Student: What surface of the target does this minibinder cover?

Tutor: A mostly helical face of the probable cyclic pyranopterin monophosphate synthase from Aeropyrum pernix, with a hydrophobic middle and charged edges. All structures and binding changes here are computed predictions, not laboratory measurements.

Student: The target's sequence is: MSGAGMVDITAKEPVRREAVASGFISLKRETVKAIREGRVEKGDVISVASVAAVLAVKETPRLIPLTHPIPIEKVEPEVRVRDDGVEVRVRVATTAKTGVEMEALAGVTAALLTVWDMVKSLEKDETGNYPDTVITGVKVEVKRKG

The starting binder is: QTLEELEEEIAEDEGGQDAGKVKKIVRKNVFAVIVLIEEFGGFLFEDLGPDNEDYIEALQFYAESQGVKLSKKNIKKIIKMAIKLYNQ

Predicted complex (target, then binder):
Amino acid sequence: MSGAGMVDITAKEPVRREAVASGFISLKRETVKAIREGRVEKGDVISVASVAAVLAVKETPRLIPLTHPIPIEKVEPEVRVRDDGVEVRVRVATTAKTGVEMEALAGVTAALLTVWDMVKSLEKDETGNYPDTVITGVKVEVKRKG
Amino acid sequence: QTLEELEEEIAEDEGGQDAGKVKKIVRKNVFAVIVLIEEFGGFLFEDLGPDNEDYIEALQFYAESQGVKLSKKNIKKIIKMAIKLYNQ
């Protein structure tokens, strides 16, 4: 067994690995309108969330310590504004001894948190809480080996 | 050097592409870096500077996702411009 709960992969051969993950953040219609119209004070939500996704994929062992460090070869973030929120999808591909679904999930999660942080002033109610803001549906869509 | 001058310089250097599209993506990258330094500098992402290869590659991947190819040299210039603007 690896130390601290890391899975032992020493006997595995590097093969092509691909994963796609997705998730969603529910937002008020006013917030969605602000994103579409480029009126979010902190900046362009789509571009910042996309870059954050790629960074999180590459920094996954820092975020999820029991994952193995993997040289990442391809990251395709996709940030789509829907009528009721923002959908994020992240595809990751590389040659590795282990799958990359955790990297894809890290990218999705970081992008969704980035969206939340950038729009939180629009989402707060009068008490400073977020009654309408929910991250949901964070999942692995596909995982491929070979 | 101003941001507008950098946009022009990179659009010329990255010829063979739509210059207006290149300039737009350069500008978006500069401001994305500014936001990322402000919100995440020193916490989740350690060194968000021009010598961080992961950061350079992340900005390249983003530009490519928007149909624009940017060299690592020009991405480094983008990060340096963003840091300059952030510190003003």
């Amino acid at each position: 067994m690896s130390g601290a709960g890391m899975v032992d992969i020493t006997a595995k051969e590097p093969v092509r690995r691909e994963a796609v993950a997705s998730g969603f953040i529910s937002l008020k219609r006013e917030t969605v309108k602000a994103i579409r119209e480029g009126r979010v004070e902190k900046g362009d939500v789509i571009s910042v969330a996309s870059v954050a996704a790629v960074l999180a994929v590459k920094e996954t062992p820092r975020l999820i310590p029991l994952t193995h460090p993997i040289p990442i070869e391809k990251v395709e973030p996709e940030v789509r504004v829907r009528d009721d929120g923002v959908e994020v999808r992240v595809r990751v591909a590389t040659t590795a001894k282990t799958g990359v679904e955790m990297e894809a999930l890290a990218g999705v999660t970081a992008a969704l948190l980035t969206v939340w942080d950038m729009v939180k002033s629009l989402e707060k109610d009068e008490t400073g809480n977020y009654p309408d803001t929910v991250i949901t549906g964070v999942k692995v869509e596909v995982k491929r080996k070979g | 050097q101003t941001l507008e001058e950098l946009e022009e310089e990179i659009a010329e250097d990255e010829g063979g592409q739509d210059a207006g599209k290149v300039k737009k993506i350069v500008r978006k990258n500069v401001f994305a870096v500014i936001v990322l330094i402000e919100e995440f500098g020193g916490f989740l992402f350690e060194d968000l500077g021009p010598d961080n290869e992961d950061y350079i590659e992340a900005l390249q991947f983003y530009a490519e996702s928007q149909g624009v190819k940017l060299s690592k040299k020009n991405i480094k210039k983008i990060i340096k411009m963003a840091i300059k603007l952030y510190n003003q």

Does F61M make this a better binder?

Tutor: Yes, it is predicted to. On the binder's third helix, Phe61 lies against target Val54 and Val75. Methionine keeps both and also reaches Lys58, Ile72 and Glu73, perhaps because a flexible chain follows the surface better than a rigid ring. This mutant becomes the working design.

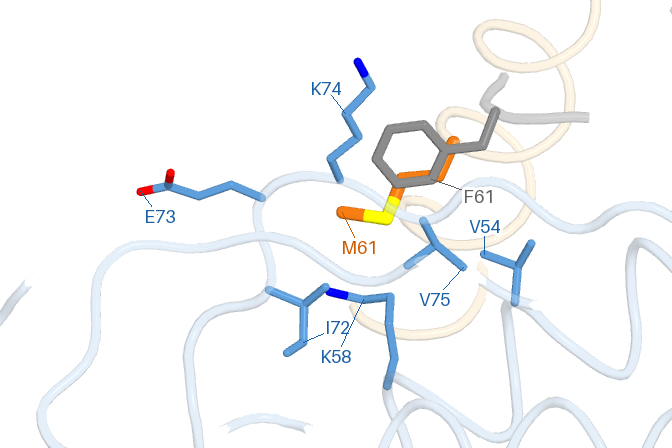
F61M is shown with the old side chain gray, the new one orange, and target residues including Val54, Lys58, Ile72, Glu73 and Val75 blue. Here and below, any dashes link polar atoms that lie close in one sampled model; the discussion ignores those that don't recur across predictions.

Student: Does L44P cost us anything in binding?

Tutor: Yes, predicted binding drops. Leu44, in a binder loop, rests on target Leu63, whereas proline only grazes Arg62. Proline probably covers less hydrophobic surface and constrains the loop, so Leu44 stays.

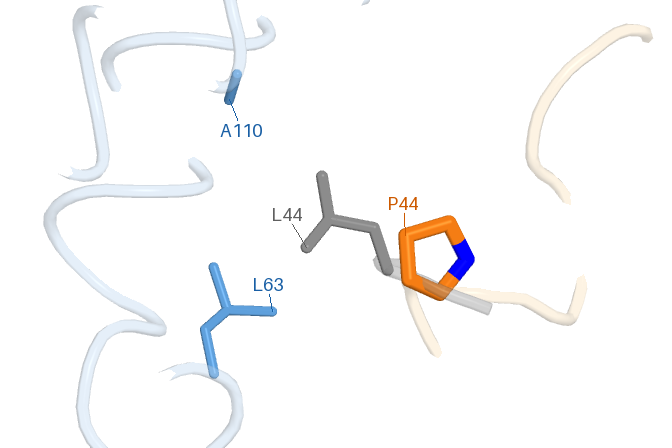
L44P is shown with target Leu63 and Ala110.

Student: Do N29L and F31N improve binding, or are they a liability?

Tutor: They improve predicted binding, and both join the working design. On the binder's second helix, position 29 still just brushes target Val51, and position 31 has no stable partner before or after. These contacts don't explain the gain, and neither substitution can take sole credit.

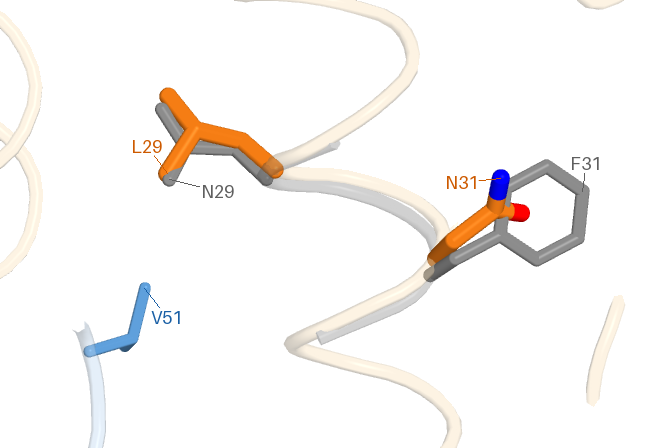
F31N and N29L are shown with target Val51.

Student: Do G20E and Y55L make it a better binder?

Tutor: Yes, a far better one in the prediction, and both carry forward. Binder position 20 stays off the interface, while binder Leu55, on the third helix, meets the target's own Leu55 as tyrosine did. Elsewhere, binder Asn31 gains hydrogen bonds to the backbone of target Lys42 and Asp44. The smaller leucine may let the binder settle differently, though Glu20 could contribute.

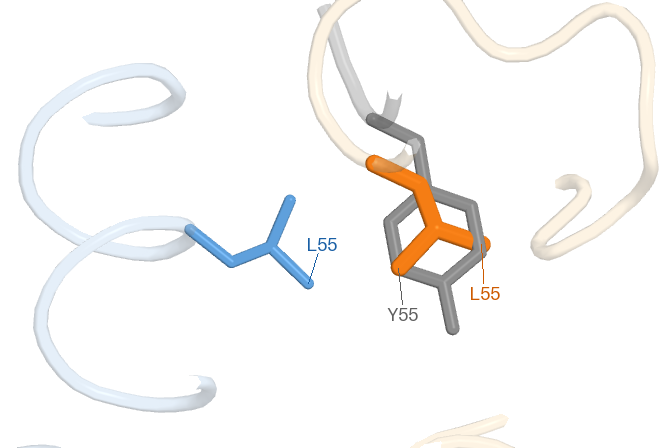
The binder's Y55L is shown with target Leu55.

Student: Do F45L and E46D cost us any binding?

Tutor: Yes, modelled binding weakens, so neither is kept. In the binder loop, Phe45 covers target Leu55 and Ala56; leucine trades Ala56 for Glu59. Binder Asp46 preserves the salt bridge to target Arg62 but sits near the similarly charged Glu59. Poorer packing or repulsion could be responsible.

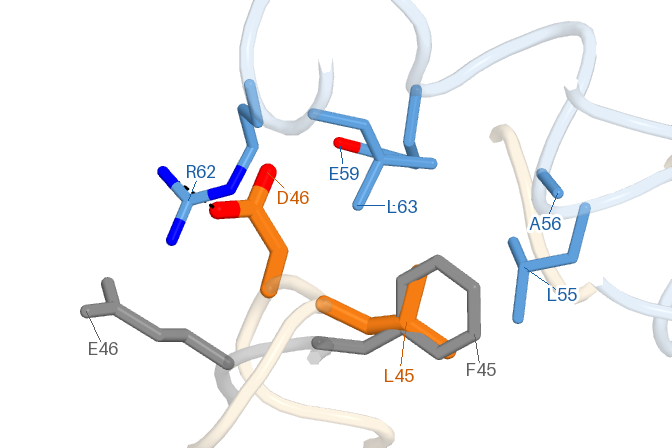
F45L and E46D are shown with target Leu55, Ala56, Glu59, Arg62 and Leu63.

Student: Are L44F and A58I an improvement or a liability?

Tutor: A large predicted liability. Binder Phe44 adds target Ala110 to its Leu63 contact, and binder Ile58 adds Val51 to Val54 and Leu55. Yet binder Asn31 loses its hydrogen bonds. The added bulk may shift the binder, so touching more residues need not mean fitting better.

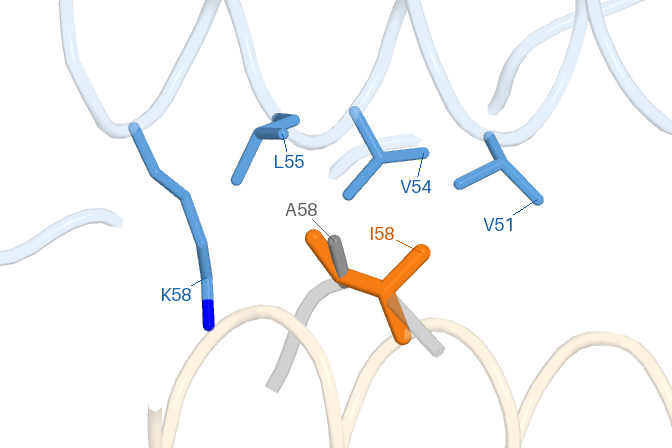
A58I is shown with target Val51, Val54, Leu55 and Lys58.

Student: Do E39K and A58F give a better binder?

Tutor: No, a far worse one by prediction, with no reliable placement from which to read new contacts. Binder Glu39 normally pairs with target Lys42, which lysine could repel. Binder Ala58 sits against target Val54 and Leu55, where a ring may not fit.

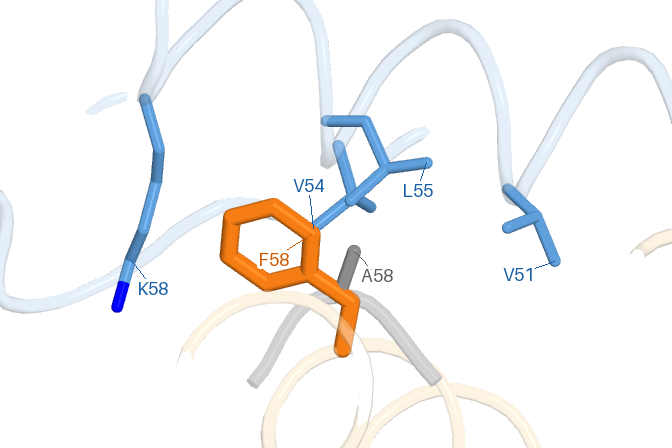
A58F is shown with target Val51, Val54, Leu55 and Lys58.

Student: Does F45N cost us anything?

Tutor: Yes, binding is expected to fall. Asparagine hydrogen-bonds to target Glu59 but gives up the ring's contact with Leu55 and Ala56. As a lone substitution, it suggests that this loop position needs hydrophobic coverage more than a polar bond.

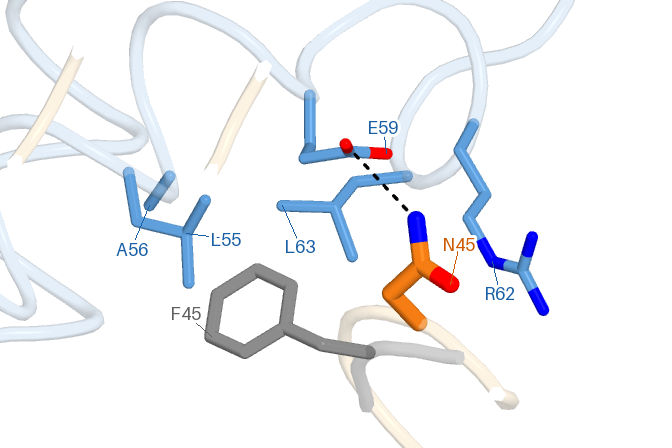
F45N is shown with target Leu55, Ala56, Glu59, Arg62 and Leu63.

Student: Does E39Y improve binding, or is it a liability?

Tutor: It's a predicted liability. On the binder's second helix, tyrosine lies against target Lys42 and Asp117, removing both the salt bridge to the former and the like-charge contact with the latter. An aromatic ring seems a poor trade at this charged edge.

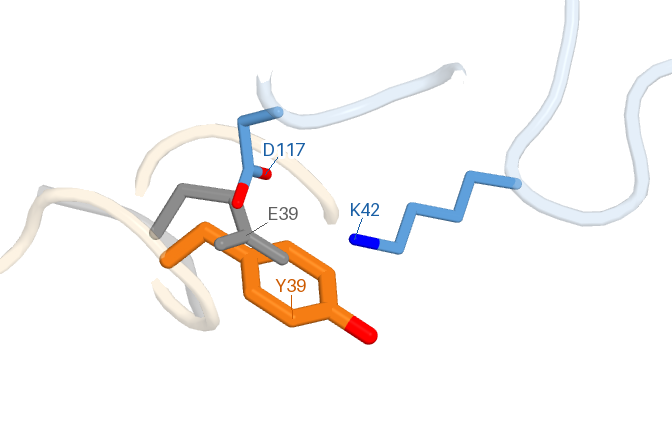
E39Y is shown with target Lys42 and Asp117.

Student: Does N31Y make the binder better?

Tutor: No, it is predicted to be worse. Binder Asn31 hydrogen-bonds to the target's loop backbone at Lys42 and Asp44, while tyrosine finds no lasting contact. The small amide probably has the reach and geometry that this backbone needs.

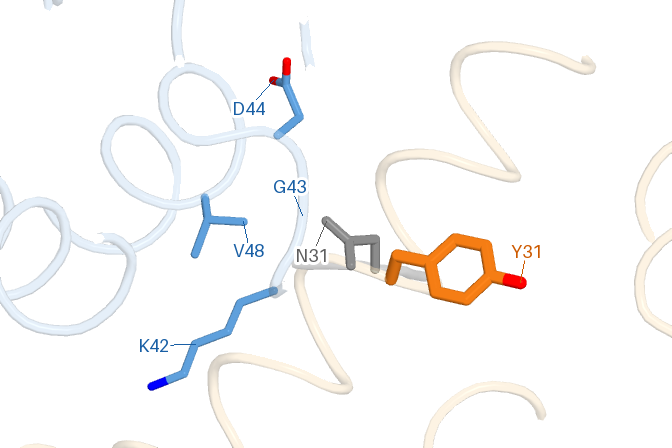
N31Y is shown with target Lys42, Gly43, Asp44 and Val48.

Student: Is there a binding cost to L29Q with F43E?

Tutor: Yes, computed binding declines. Binder position 29 loses its faint contact with target Val51, and loop position 43 has no consistent partner either way. Both substitutions make a hydrophobic side chain polar, but the contacts explain little.

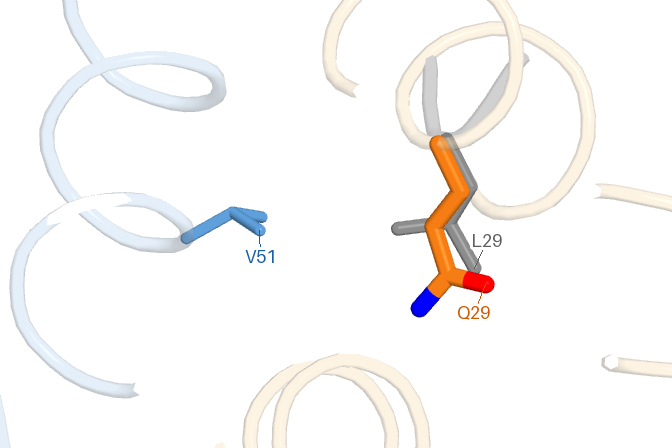
L29Q is shown with target Val51.

Student: Does L29Q with G41K help binding or hurt it?

Tutor: It hurts predicted binding. Binder Gln29 again lets go of target Val51, and neither glycine nor lysine at binder position 41 engages the target. The shared glutamine is a suspect, but replacing a flexible glycine could also strain the loop.

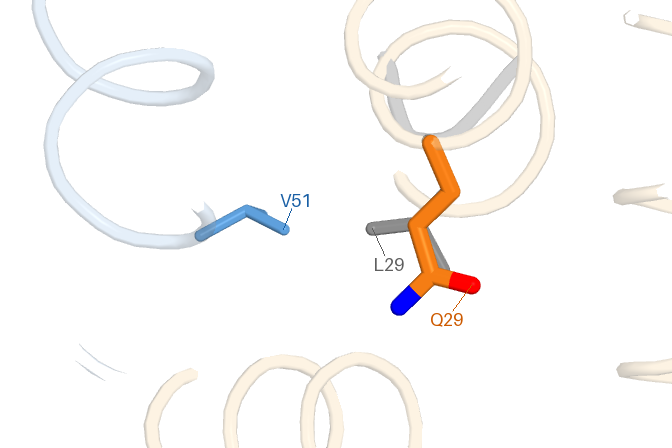
L29Q is shown beside target Val51.

Student: Do A32L and M61W make a better binder?

Tutor: No, a worse one as modelled. Binder Leu32 adds target Ser47 to alanine's Val48 and Val51. Binder Trp61 keeps target Val54 but exchanges Val75 for Ser50 and Pro77. The hydrogen bonds from binder Asn31 disappear, suggesting that one or both larger side chains disturb the fit.

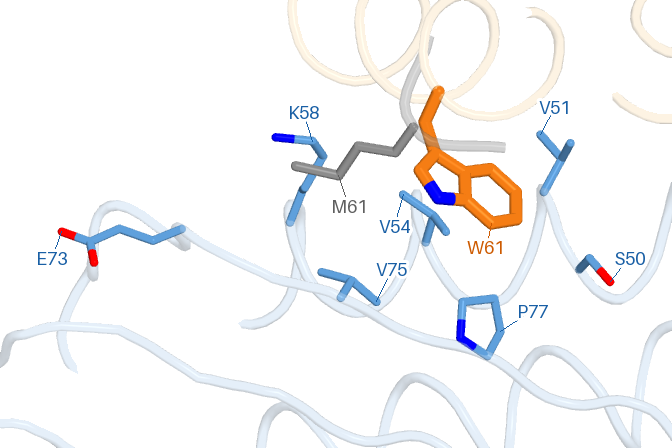
M61W is shown with target residues including Ser50, Val54, Val75 and Pro77.

Student: Does L44D cost us binding?

Tutor: Yes, the predicted loss is large. Aspartate leaves target Leu63 for a salt bridge and a backbone hydrogen bond with Arg62. Meanwhile, binder Phe45 comes off target Leu55 and Ala56, and binder Phe40 off Thr114. The charge appears to draw the loop from its hydrophobic seat.

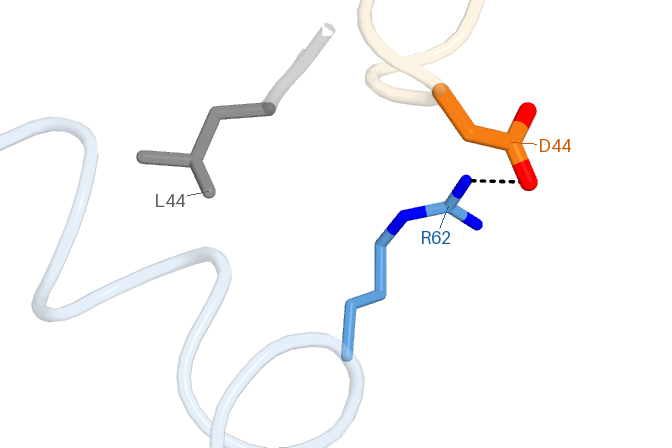
L44D is shown with target Arg62, with the old binder laid onto the new pose.

Student: Do E39Q and E57W improve binding, or are they a liability?

Tutor: Neither; they're about neutral in the prediction, so the working design stands. Binder Gln39 loses the salt bridge to target Lys42 but still touches Asp117. Binder Trp57 loses the bridge to target Lys58 but lies against it, Val54 and Val75. Either these bridges are dispensable, or new packing and reduced repulsion compensate.

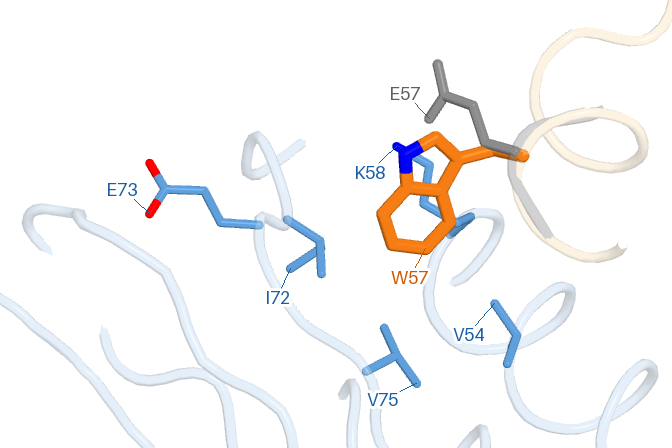
E57W is shown with target Val54, Lys58, Ile72, Glu73 and Val75.

Student: Is the binder better with E39Y and Y62S?

Tutor: No, it is predicted to be far worse. Binder Tyr39 again lacks the salt bridge. Binder Tyr62 spans target Ser47, Ser50 and Val51, whereas serine offers only a hydrogen bond to Ser50. Since E39Y alone does less harm, losing the Tyr62 ring probably adds to the damage.

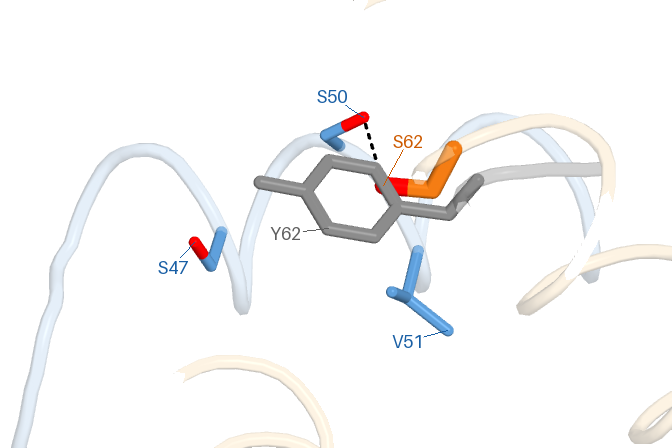
Y62S is shown with target Ser47, Ser50 and Val51.

Student: Do A32I and D54Y cost anything?

Tutor: Yes, some predicted binding is lost. Binder Tyr54 touches target Lys58 and Glu59, as aspartate does. Binder Ile32 adds target Ser47, and its neighbor Asn31 loses its hydrogen bonds, just as with leucine. That points to crowding at position 32, although neither mutant isolates it.

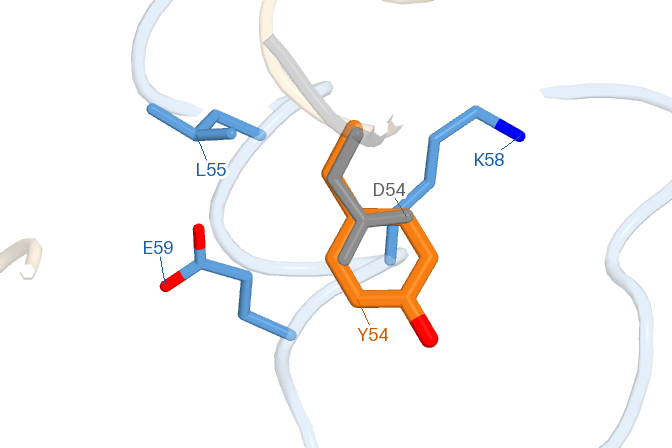
D54Y is shown with target Leu55, Lys58 and Glu59.

Student: Is F40Y an improvement or a liability?

Tutor: A slight liability in the prediction. On the binder's second helix, tyrosine keeps phenylalanine's contact with target Thr114 and adds hydrogen bonds to it, but binder Leu55 parts from target Leu55. The new bonds may not repay the cost of taking a hydroxyl out of water.

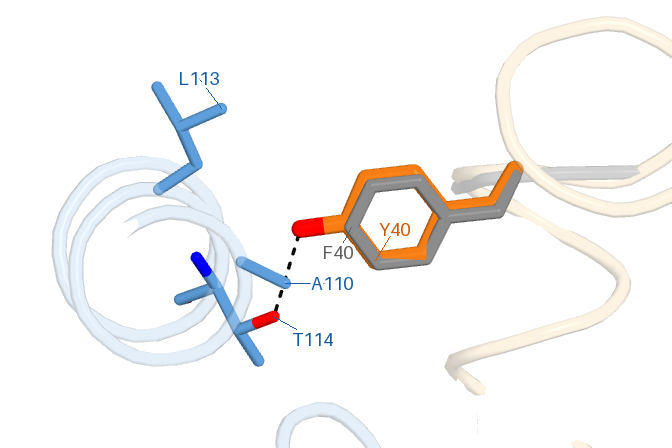
F40Y is shown with target Ala110, Leu113 and Thr114.

Student: Do L29Q and L55Y make this a better binder?

Tutor: No, predicted binding is far worse. Binder Gln29 loses its light touch on target Val51, while binder Tyr55 still meets target Leu55. Binder Asn31 also loses its bond to target Lys42. The other L29Q mutants suffer less, which suggests that leucine at binder position 55 matters.

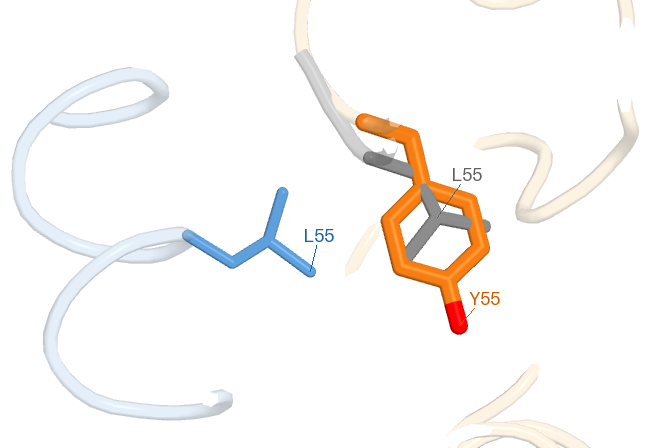
The binder's L55Y is shown with target Leu55.

Student: Which design is best overall?

Tutor: The working design with G20E, N29L, F31N, Y55L and F61M. It is predicted to bind far better than the start, with a confidently modelled interface. Its sequence is: QTLEELEEEIAEDEGGQDAEKVKKIVRKLVNAVIVLIEEFGGFLFEDLGPDNEDLIEALQMYAESQGVKLSKKNIKKIIKMAIKLYNQ

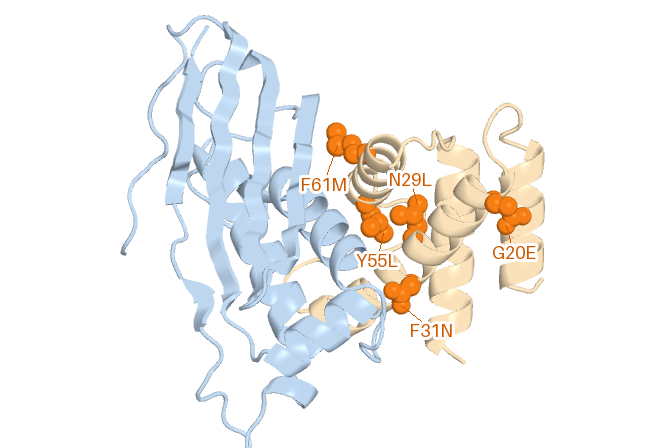
The final complex shows the target in pale blue, the binder in pale orange, and side chains that differ from the start as orange spheres.

Student: So what does this target want from a binder?

Tutor: The predictions favor hydrophobic side chains sized to its helical face. On the binder, that means Leu44 against target Leu63, Phe45 over Leu55 and Ala56, Phe40 on Thr114, Tyr62 across Ser47, Ser50 and Val51, and a flexible Met61 on Val54 and Val75. They also favor leucine at binder positions 29 and 55 and alanine at 32 and 58, though that evidence comes from paired substitutions.

At the edges, they favor a small amide, binder Asn31, bonding to the target's loop backbone. Binder Glu39, Glu46 and Glu57 pair with target Lys42, Arg62 and Lys58, although not every bridge looks essential.

They disfavor extra bulk at binder positions 32 and 58, aromatic rings at 31 and 39, proline at 44, and polar replacements at 44, 45 and 62. On this surface, a new hydrogen bond or salt bridge is not predicted to repay the loss of hydrophobic packing.